# Designing a minibinder for an Aquificota NAD-binding protein

How can a small helical protein cover a greasy surface without stranding polar groups where they have no partner? That is the problem posed by this site on an aspartate/homoserine dehydrogenase NAD-binding domain-containing protein from Aquificota. Valines, leucines and isoleucines line its helices and strands, while nearby loops offer charges and backbone groups.

Target sequence: MRRVNVAIAGLGRVGSQFLEALLGVSADSVKIIAVAEPKENLESVKIAKERGIAYYRDARDMLRSLEDAIDVLFELTGDAVLRTELHEILSQSGNRKTVIVPEPVAFLIWSLIVQGKCEYPR

Starting 65-residue minibinder: DSAAREELRRIFAGFTPEEREFFQRFFRENGDLSPPLFFAQFFNSLSPEEKEVFIALLDAILENQ

Here is the predicted structure of the unmutated complex.
């Protein structure tokens, strides 16, 4: 049995809902090991810290620190510059395993978790 | 629209039988069982190692349903 380690970049409206959905999945299957969010005072950051999830202000520091311990990184800020920078970090570190998932794909996964079926934006 | 649907079919047809069965299972409850084009394009952009990781994530999620 293989556990998948995930990290979440961005805990705004979308990211906080995604965090909540993933916490409902068995930790034996999917474990949230870290979150990155510049606004430390958000309730979702408090929830993550209470669950023993590592907290970072900057997603780039999160990825540099954890490297390929992250199997899947959900990039939920929608910032194309950040996503490019995260890919650059992977390339520079020789990390060939971490998958960066953009927001539209994460939305389909969220929909599967909470609705039992995939929905996609129109 | 029709060009996008044709590209989706082409990409989906290029998946292995295992990938196709997995995605049919993953999208079963949407009625129209094809993944959206952006999802297929994303998956098709992944290396074999990255595909393995991403499929493991989806499989883990499906096991919790």
């Amino acid at each position: 049995m293989r556990r998948v380690n995930v990290a979440i970049a961005g805990l705004g409206r979308v990211g906080s809902q995604f965090l909540e959905a993933l916490l409902g999945v068995s930790a034996d299957s999917v474990k949230i090991i870290a979150v990155a969010e510049p606004k430390e005072n958000l309730e979702s950051v408090k929830i993550a810290k209470e669950r023993g999830i590592a907290y970072y202000r900057d997603a780039r520091d999160m990825l540099r620190s954890l490297e390929d311990a992250i199997d899947v990184l959900f990039e939920l800020t929608g910032d194309a510059v950040l996503r490019t920078e995260l890919h650059e970090i992977l390339s520079q570190s020789g990390n060939r395993k971490t998958v960066i998932v953009p927001e539209p794909v994460a939305f389909l996964i969220w929909s599967l978790i909470v609705q039992g079926k995939c929905e996609y934006p129109r | 629209d029709s060009a996008a649907r044709e590209e989706l079919r082409r990409i989906f047809a290029g998946f292995t039988p295992e990938e196709r069965e997995f995605f049919q299972r993953f999208f079963r409850e949407n009625g129209d069982l094809s993944p959206p084009l952006f999802f297929a394009q994303f998956f098709n952009s992944l290396s074999p190692e990255e595909k393995e990781v991403f499929i493991a994530l989806l499989d883990a999620i499906l096991e919790n349903q």

Every structure, and every gain or loss described here, is a computational estimate rather than a measurement. Mutations are always in the binder, and target residues are marked as such. Each variant is built on and compared with the current lead, initially the starting design.

## 1. F26Y, A60T, Q65Y

F26 contacts target L112 and C118, A60 meets target S29, and Q65 grazes target L112, I113 and G116. What happens when all three gain hydroxyl groups?

The variant is predicted to bind much more weakly. No reliable binding arrangement emerges, so the cause cannot be located.

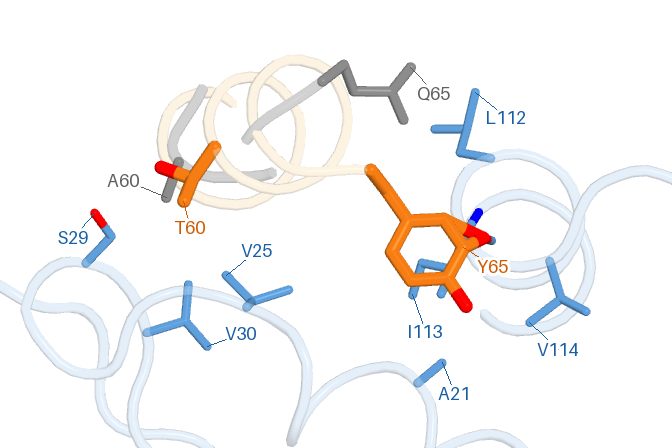
Q65Y and A60T near target V25, S29, L112 and I113, with old side chains gray, new ones orange and target residues blue. In every panel, a dashed line is a polar contact in that particular model; the discussion ignores those that don't recur across predictions.

## 2. N30D, F42Y, I61Y

N30 has no steady partner, F42 covers target V101, P102 and V105, and I61 touches target I113. How do an acid and two tyrosines fare?

Predicted affinity is far lower, and the binder's placement is uncertain. Burying a tyrosine hydroxyl among nonpolar groups may be costly.

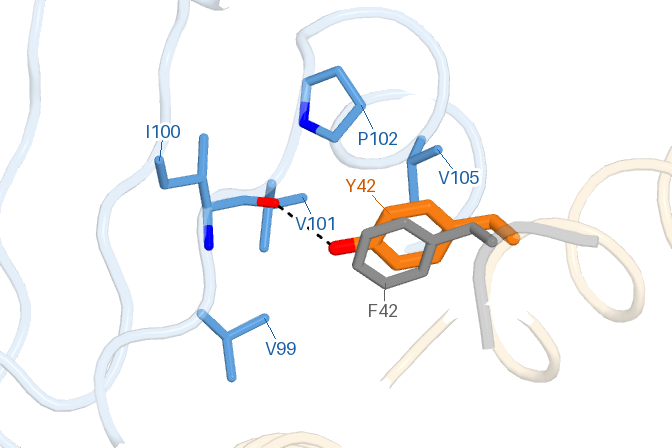
F42Y beside target V101, P102 and V105.

## 3. V53T, L58I, N64S

In helix 4, V53 contacts target D71 and V99, L58 meets target I109, and N64 touches target V25 and S26 while hydrogen-bonding to target S29. What does this set do?

It is predicted to be advantageous and becomes the current lead. T53 and I58 keep the same partners, while S64 only brushes target V25. Threonine preserves valine's shape and may suit the polar edge near target D71, but the contacts do not explain the gain.

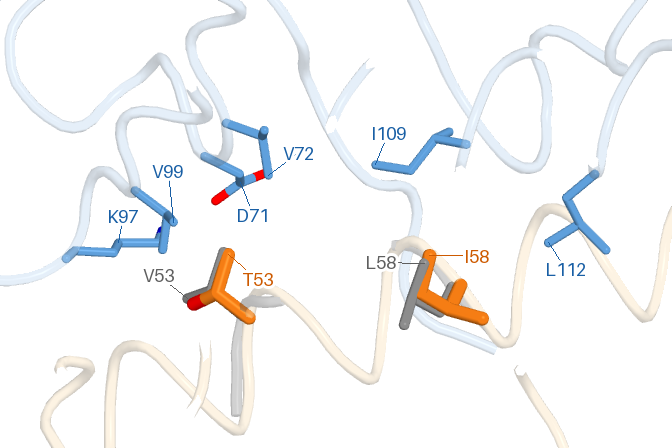
V53T and L58I with target D71, K97, V99 and I109.

## 4. P36Y, I61Y, S64Y

In the current lead, P36 rests against target Y120, I61 contacts target L112 and I113, and S64 skims target V25. What follows from three tyrosines?

Much weaker binding is predicted. Y36 only grazes target L108, Y61 reaches target A21, L22, V25 and I113, and Y64 meets target V25. The binder shifts and loses contacts with target C118, suggesting that the rings displace it.

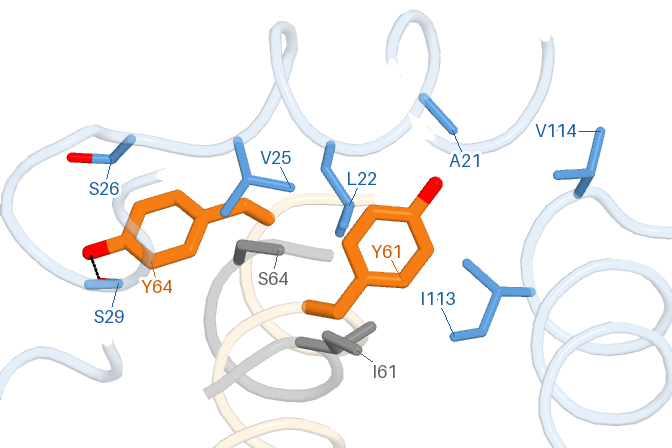
I61Y and S64Y near target A21, L22, V25 and I113.

## 5. G31V, P35E, L62I

Loop residues G31 and P35 have no regular partners, while L62 touches target L112. How does the binder respond?

Predicted affinity is lower. V31 stays clear of the target, E35 reaches target Y120, and I62 retains target L112. Replacing glycine and proline may disturb the loop's preferred shape.

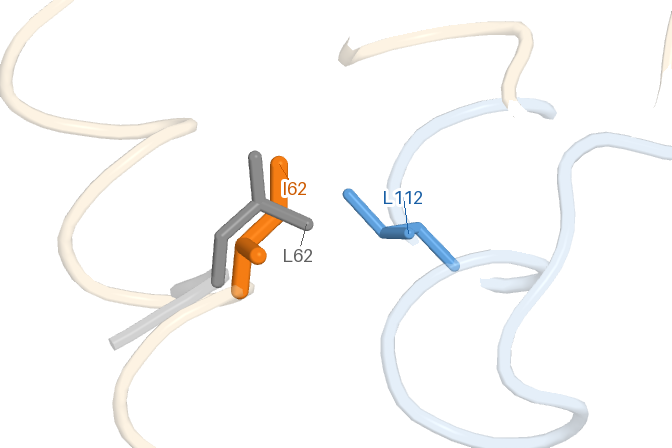
L62I beside target L112.

## 6. F23L, S47N, D59S

F23 and D59 make no lasting target contact, and S47 just reaches target R96. What effect do these peripheral mutations have?

The variant is predicted to bind more weakly. Contacts are essentially unchanged and offer no explanation, though the binder's own fold could be affected.

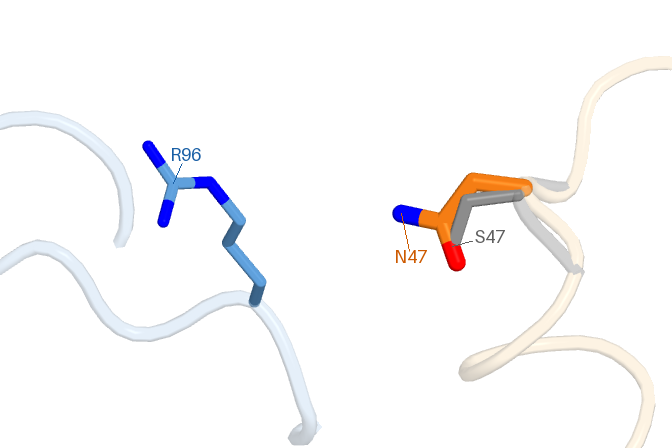
S47N near target R96.

## 7. F38L, L57M, Q65E

F38 spans target P104, V105, L108 and Y120, L57 nestles among target V4, V30, V72 and F74, and Q65 lightly touches the target L112 region. What comes of these replacements?

They are predicted to be very damaging. L38 keeps only target P104, M57 loses target V30, and E65 disengages. Reduced nonpolar coverage is a likely cause.

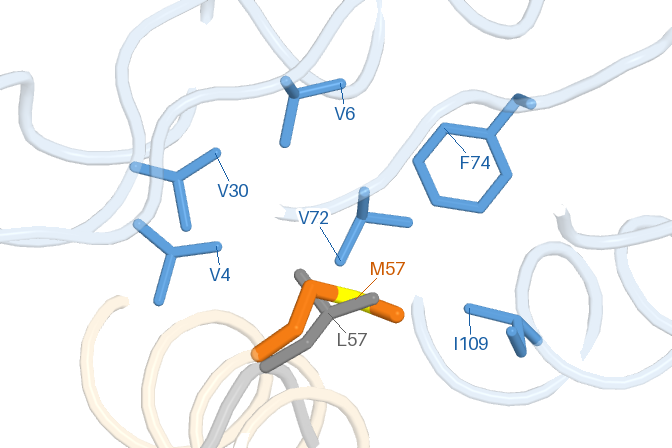
L57M among target V4, V30, V72 and F74.

## 8. F26Y, F42Y, L46V

F26 lies against target L112 and C118, F42 covers target V101, P102 and V105, and L46 brushes target V99. How do two hydroxyls and a shorter side chain affect binding?

Predicted affinity falls sharply, with no dependable model of the complex. Both tyrosines appeared in earlier variants with that result, hinting that these positions disfavor hydroxyls, although neither is tested alone.

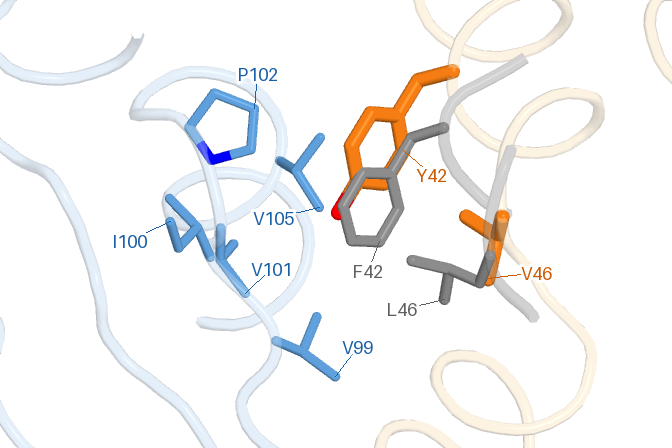
F42Y and L46V near target V99, V101, P102 and V105.

## 9. F54L, A56W, L57I

F54 contacts target V101, V105 and I109, A56 grazes target R2 and V4, and L57 occupies the pocket around target V72. What does redistributing this bulk do?

The binder is predicted to bind far more weakly. L54 only skims target I109, W56 meets target V4, and I57 keeps just target V30 and F74. The tryptophan apparently cannot replace the packing lost on either side.

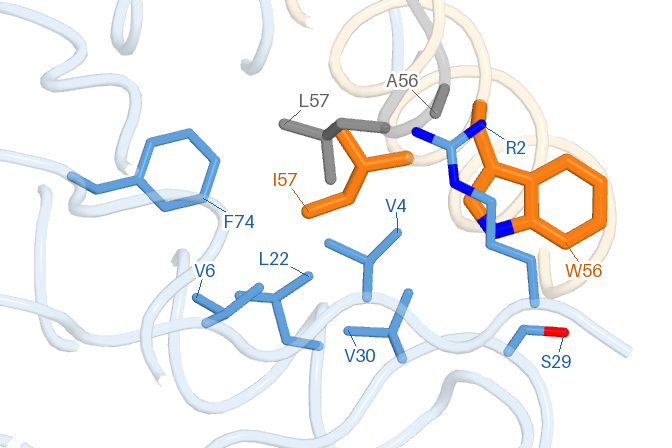
L57I and A56W near target V4, V30 and F74.

## 10. F39N, E50I, L57F

F39 touches target V105 and L108, E50 lies along target V99, and L57 sits in its nonpolar pocket. How does this exchange of polarity and size turn out?

Predicted affinity is much lower, and no trustworthy pose results. Asparagine may suit its greasy neighbors poorly, and phenylalanine may crowd the pocket.

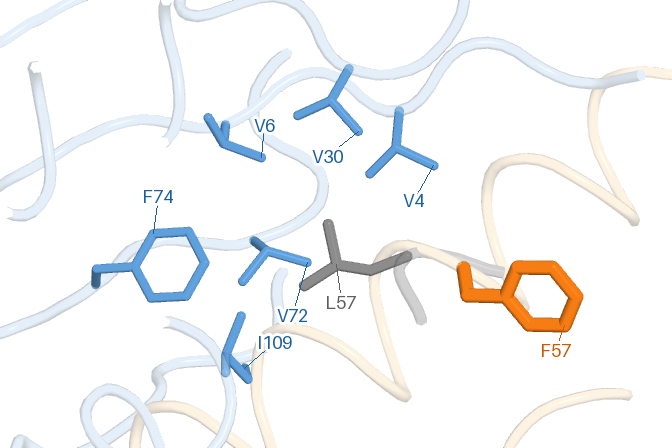
L57F overlaid on the current lead's pose, among target V4, V30, V72 and F74.

## 11. E50D, A60T, Q65N

E50 contacts target V99, A60 meets target S29, and Q65 brushes the target L112 region. What do these modest size changes bring?

Weaker binding is predicted. D50 retains target V99, T60 switches to target V30, and N65 touches target I113. The contacts reveal little, but aspartate and threonine both favor helices less than the residues they replace.

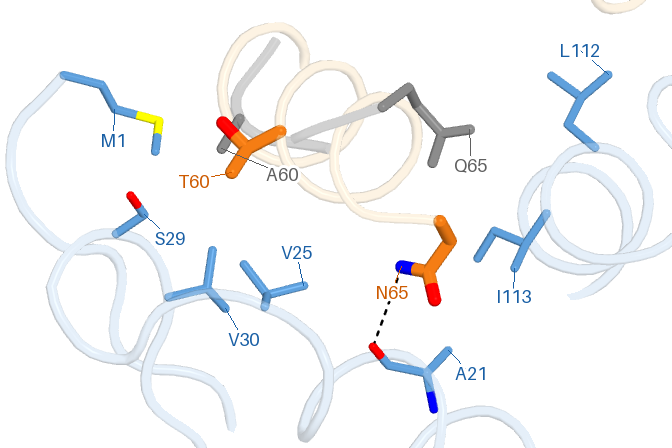
A60T and Q65N near target S29, V30, L112 and I113.

## 12. F39Y, L57Q, Q65R

F39 covers target V105 and L108, L57 contacts the pocket around target V72, and Q65 skims target I113 and its neighbors. What does added polarity do?

It is predicted to be highly damaging, leaving the binder's position unresolved. Glutamine at 57 would probably shed water without gaining a hydrogen-bond partner.

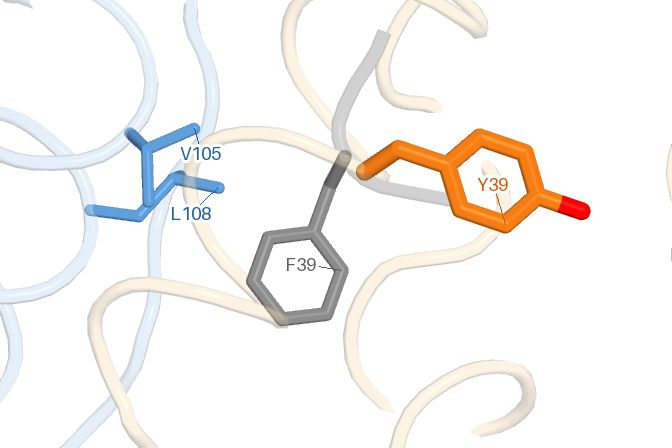
F39Y overlaid on the current lead's pose, beside target V105 and L108.

## 13. P36Q, F39L, E50V

P36 touches target Y120, F39 contacts target V105 and L108, and E50 meets target V99. Where does this combination lead?

Predicted affinity is far lower, with no credible pose. Losing proline's rigidity or placing a branched, nonpolar residue at 50 could contribute, but the effects cannot be separated.

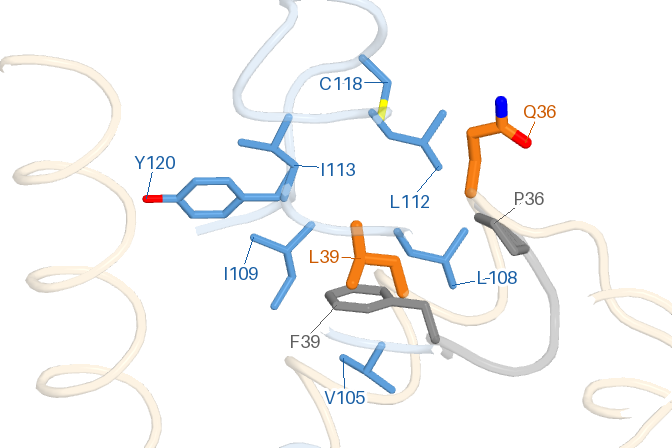
F39L and P36Q near target V105, L108 and Y120.

## 14. F38W, F39I, S64K

F38 and F39 share target V105 and L108, with F38 also reaching target P104 and Y120, while S64 grazes target V25. What happens when the ring pair is reshaped and a lysine added?

The variant is predicted to bind much more weakly. W38 contacts target P104, V105 and P121, I39 keeps only target L108, and K64 has no steady partner. F54 also loses target I109, suggesting a poorer fit along that target helix.

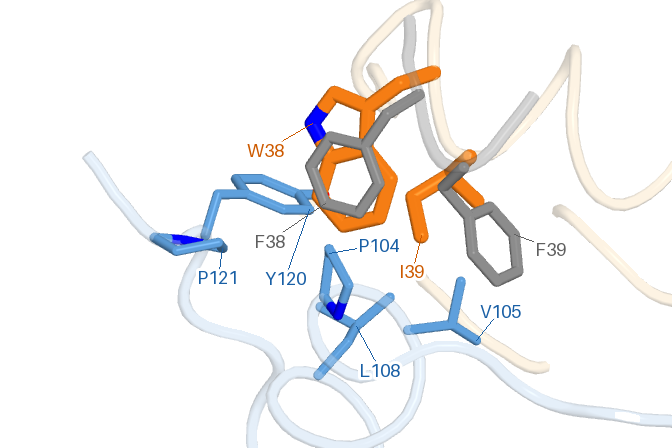
F38W and F39I with target P104, V105, L108 and P121.

## 15. F26T, F42W, E49Y

F26 contacts target L112 and C118, F42 covers target V101, P102 and V105, and E49 brushes target R96. How does relocating aromatic bulk play out?

Predicted affinity is lower. The binder shifts, with T26 meeting target F107, W42 adding target V99, and Y49 touching target K97. These gains seem not to offset lost contacts, including those with target C118 and Y120.

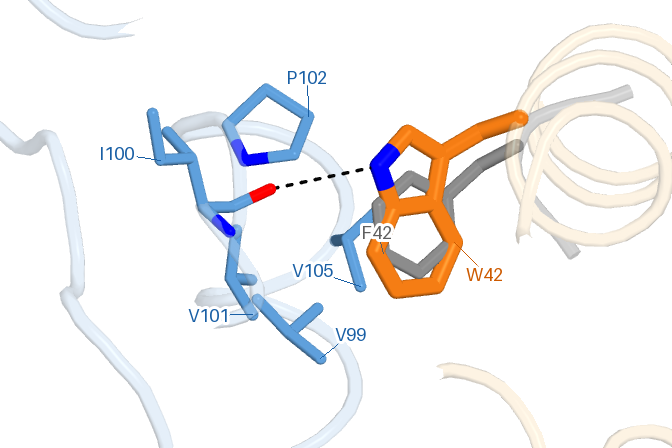
F42W beside target V99, V101, P102 and V105.

## 16. F39L, E49R, E50Q

F39 lies against target V105 and L108, E49 grazes target R96, and E50 contacts target V99. What results from trimming the ring and replacing both acids?

This variant is predicted to bind more tightly and becomes the current lead. L39 keeps both partners, and R49 lies along target R96 and K97. Q50 contacts target K97 and V99 and hydrogen-bonds to the backbone of target T98.

Glutamine can donate a hydrogen bond where glutamate cannot, which may help, though no mutation is isolated. Because F39L also appears in variant 13, its outcome seems to depend on its companions.

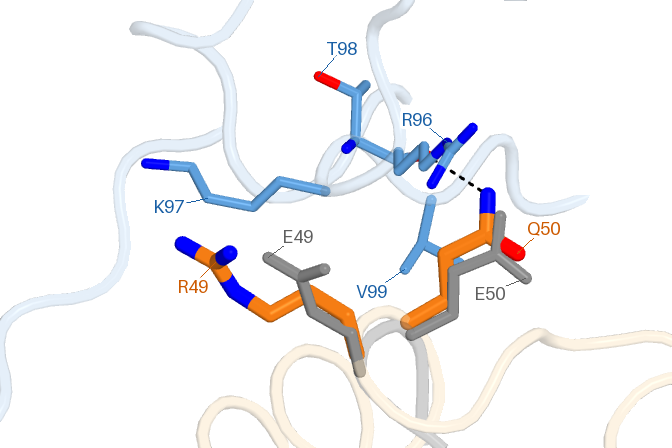
E50Q and E49R along target R96, K97, T98 and V99.

## 17. F26L, F38L, A60G

F26 touches target L112 and C118, F38 covers target P104, V105 and L108, and A60 meets target S29. What does shrinking all three do?

It is predicted to be very damaging. The binder moves, L26 loses target C118, L38 loses target V105, and G60 makes only glancing contacts. The leucines probably cover too little surface, and glycine may loosen the helix.

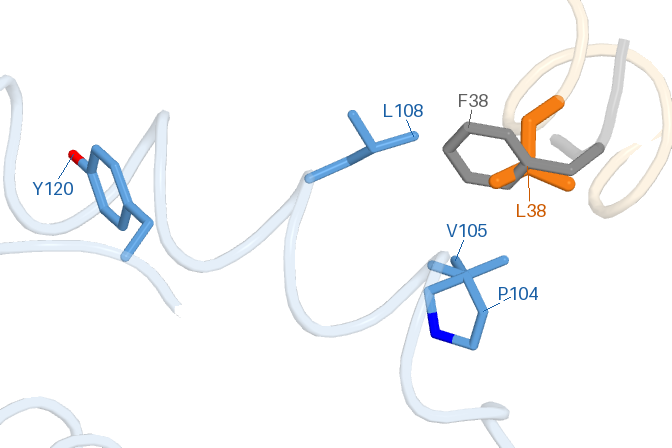
F38L near target P104, V105 and L108.

## 18. S47N, D59S, L62I

S47 skims target R96, D59 has no steady partner, and L62 contacts target L112. How do these familiar mutations behave in the current lead?

Much weaker binding is predicted. N47 hydrogen-bonds to the backbone of target R96, S59 stays unengaged, and I62 only brushes target I113. The binder shifts and T53 loses a hydrogen bond to the backbone of target K97, so the new bond may come at the expense of overall fit.

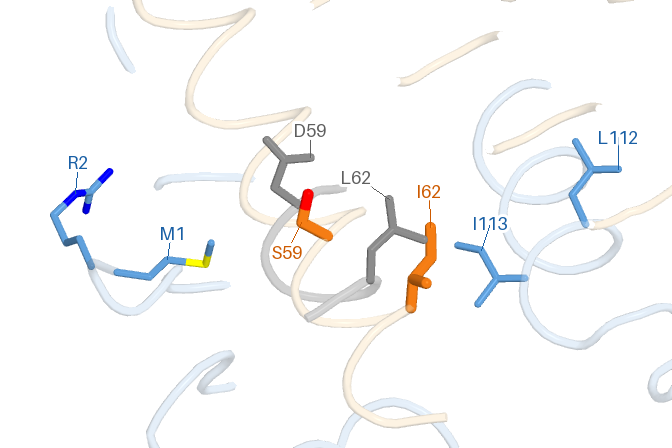
L62I and D59S near target R2, L112 and I113.

## 19. A4N, F22A, P35E

None of A4, F22 and P35 contacts the target consistently. What follows from changing them?

Predicted affinity drops steeply. N4 remains unengaged, A22 meets target F107, and E35 grazes target L108. F26 and F27 lose target C118, and F38 loses target L108, suggesting that F22 or P35 helps position the binding residues.

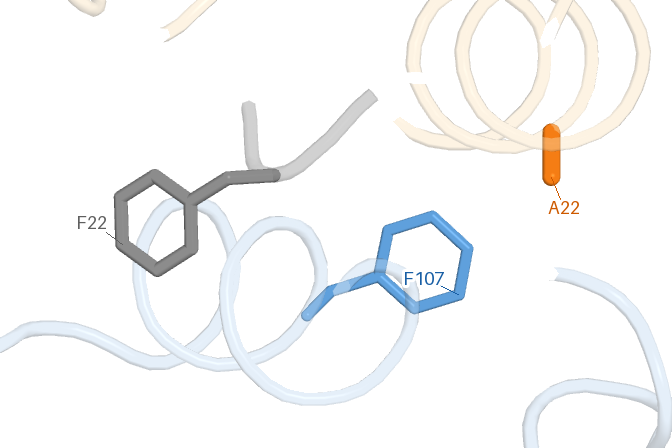
F22A near target F107, with the old binder overlaid on the new pose.

## The resulting design

Variant 16 is the best overall and is predicted to bind much more tightly than the starting design, with a confidently modelled interface. It carries F39L, E49R, E50Q, V53T, L58I and N64S.

Final sequence: DSAAREELRRIFAGFTPEEREFFQRFFRENGDLSPPLFLAQFFNSLSPRQKETFIALIDAILESQ

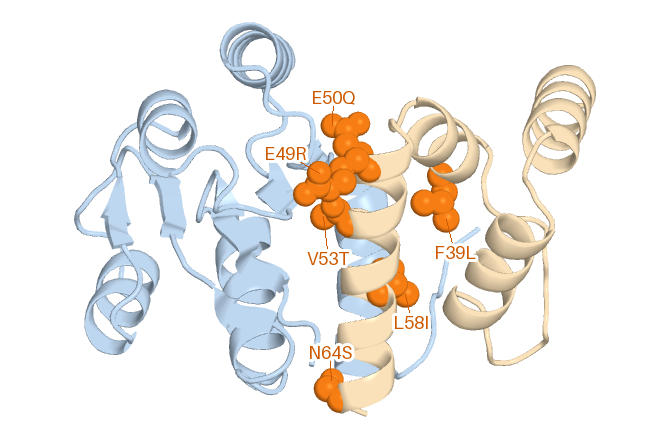
The final complex, with the target pale blue, the binder pale orange and side chains that differ from the start shown as orange spheres.

## What this target wants

The predictions favor broad, closely fitted nonpolar coverage. Binder phenylalanines at 26, 38, 42 and 54 cover the target surface from V99 to C118, supported by L39, I58, I61 and L62. Leucine at 57 fits among target V4, V72 and F74, and every variant replacing it has much lower predicted affinity.

At the rim, they favor polar side chains that reach the target backbone: binder Q50 bonds to target T98, T53 to target K97, and Q65 to target L112 and I113. Binder R49 lies alongside target R96 and K97, while E29 forms a salt bridge with target K117.

They disfavor tyrosine at 26, 39, 42 or 61, resizing the rings at 26, 38, 42 or 54, and disturbing likely structural supports such as F22 and the loop prolines. Since mutations always come in groups, these preferences are inferences from recurring patterns.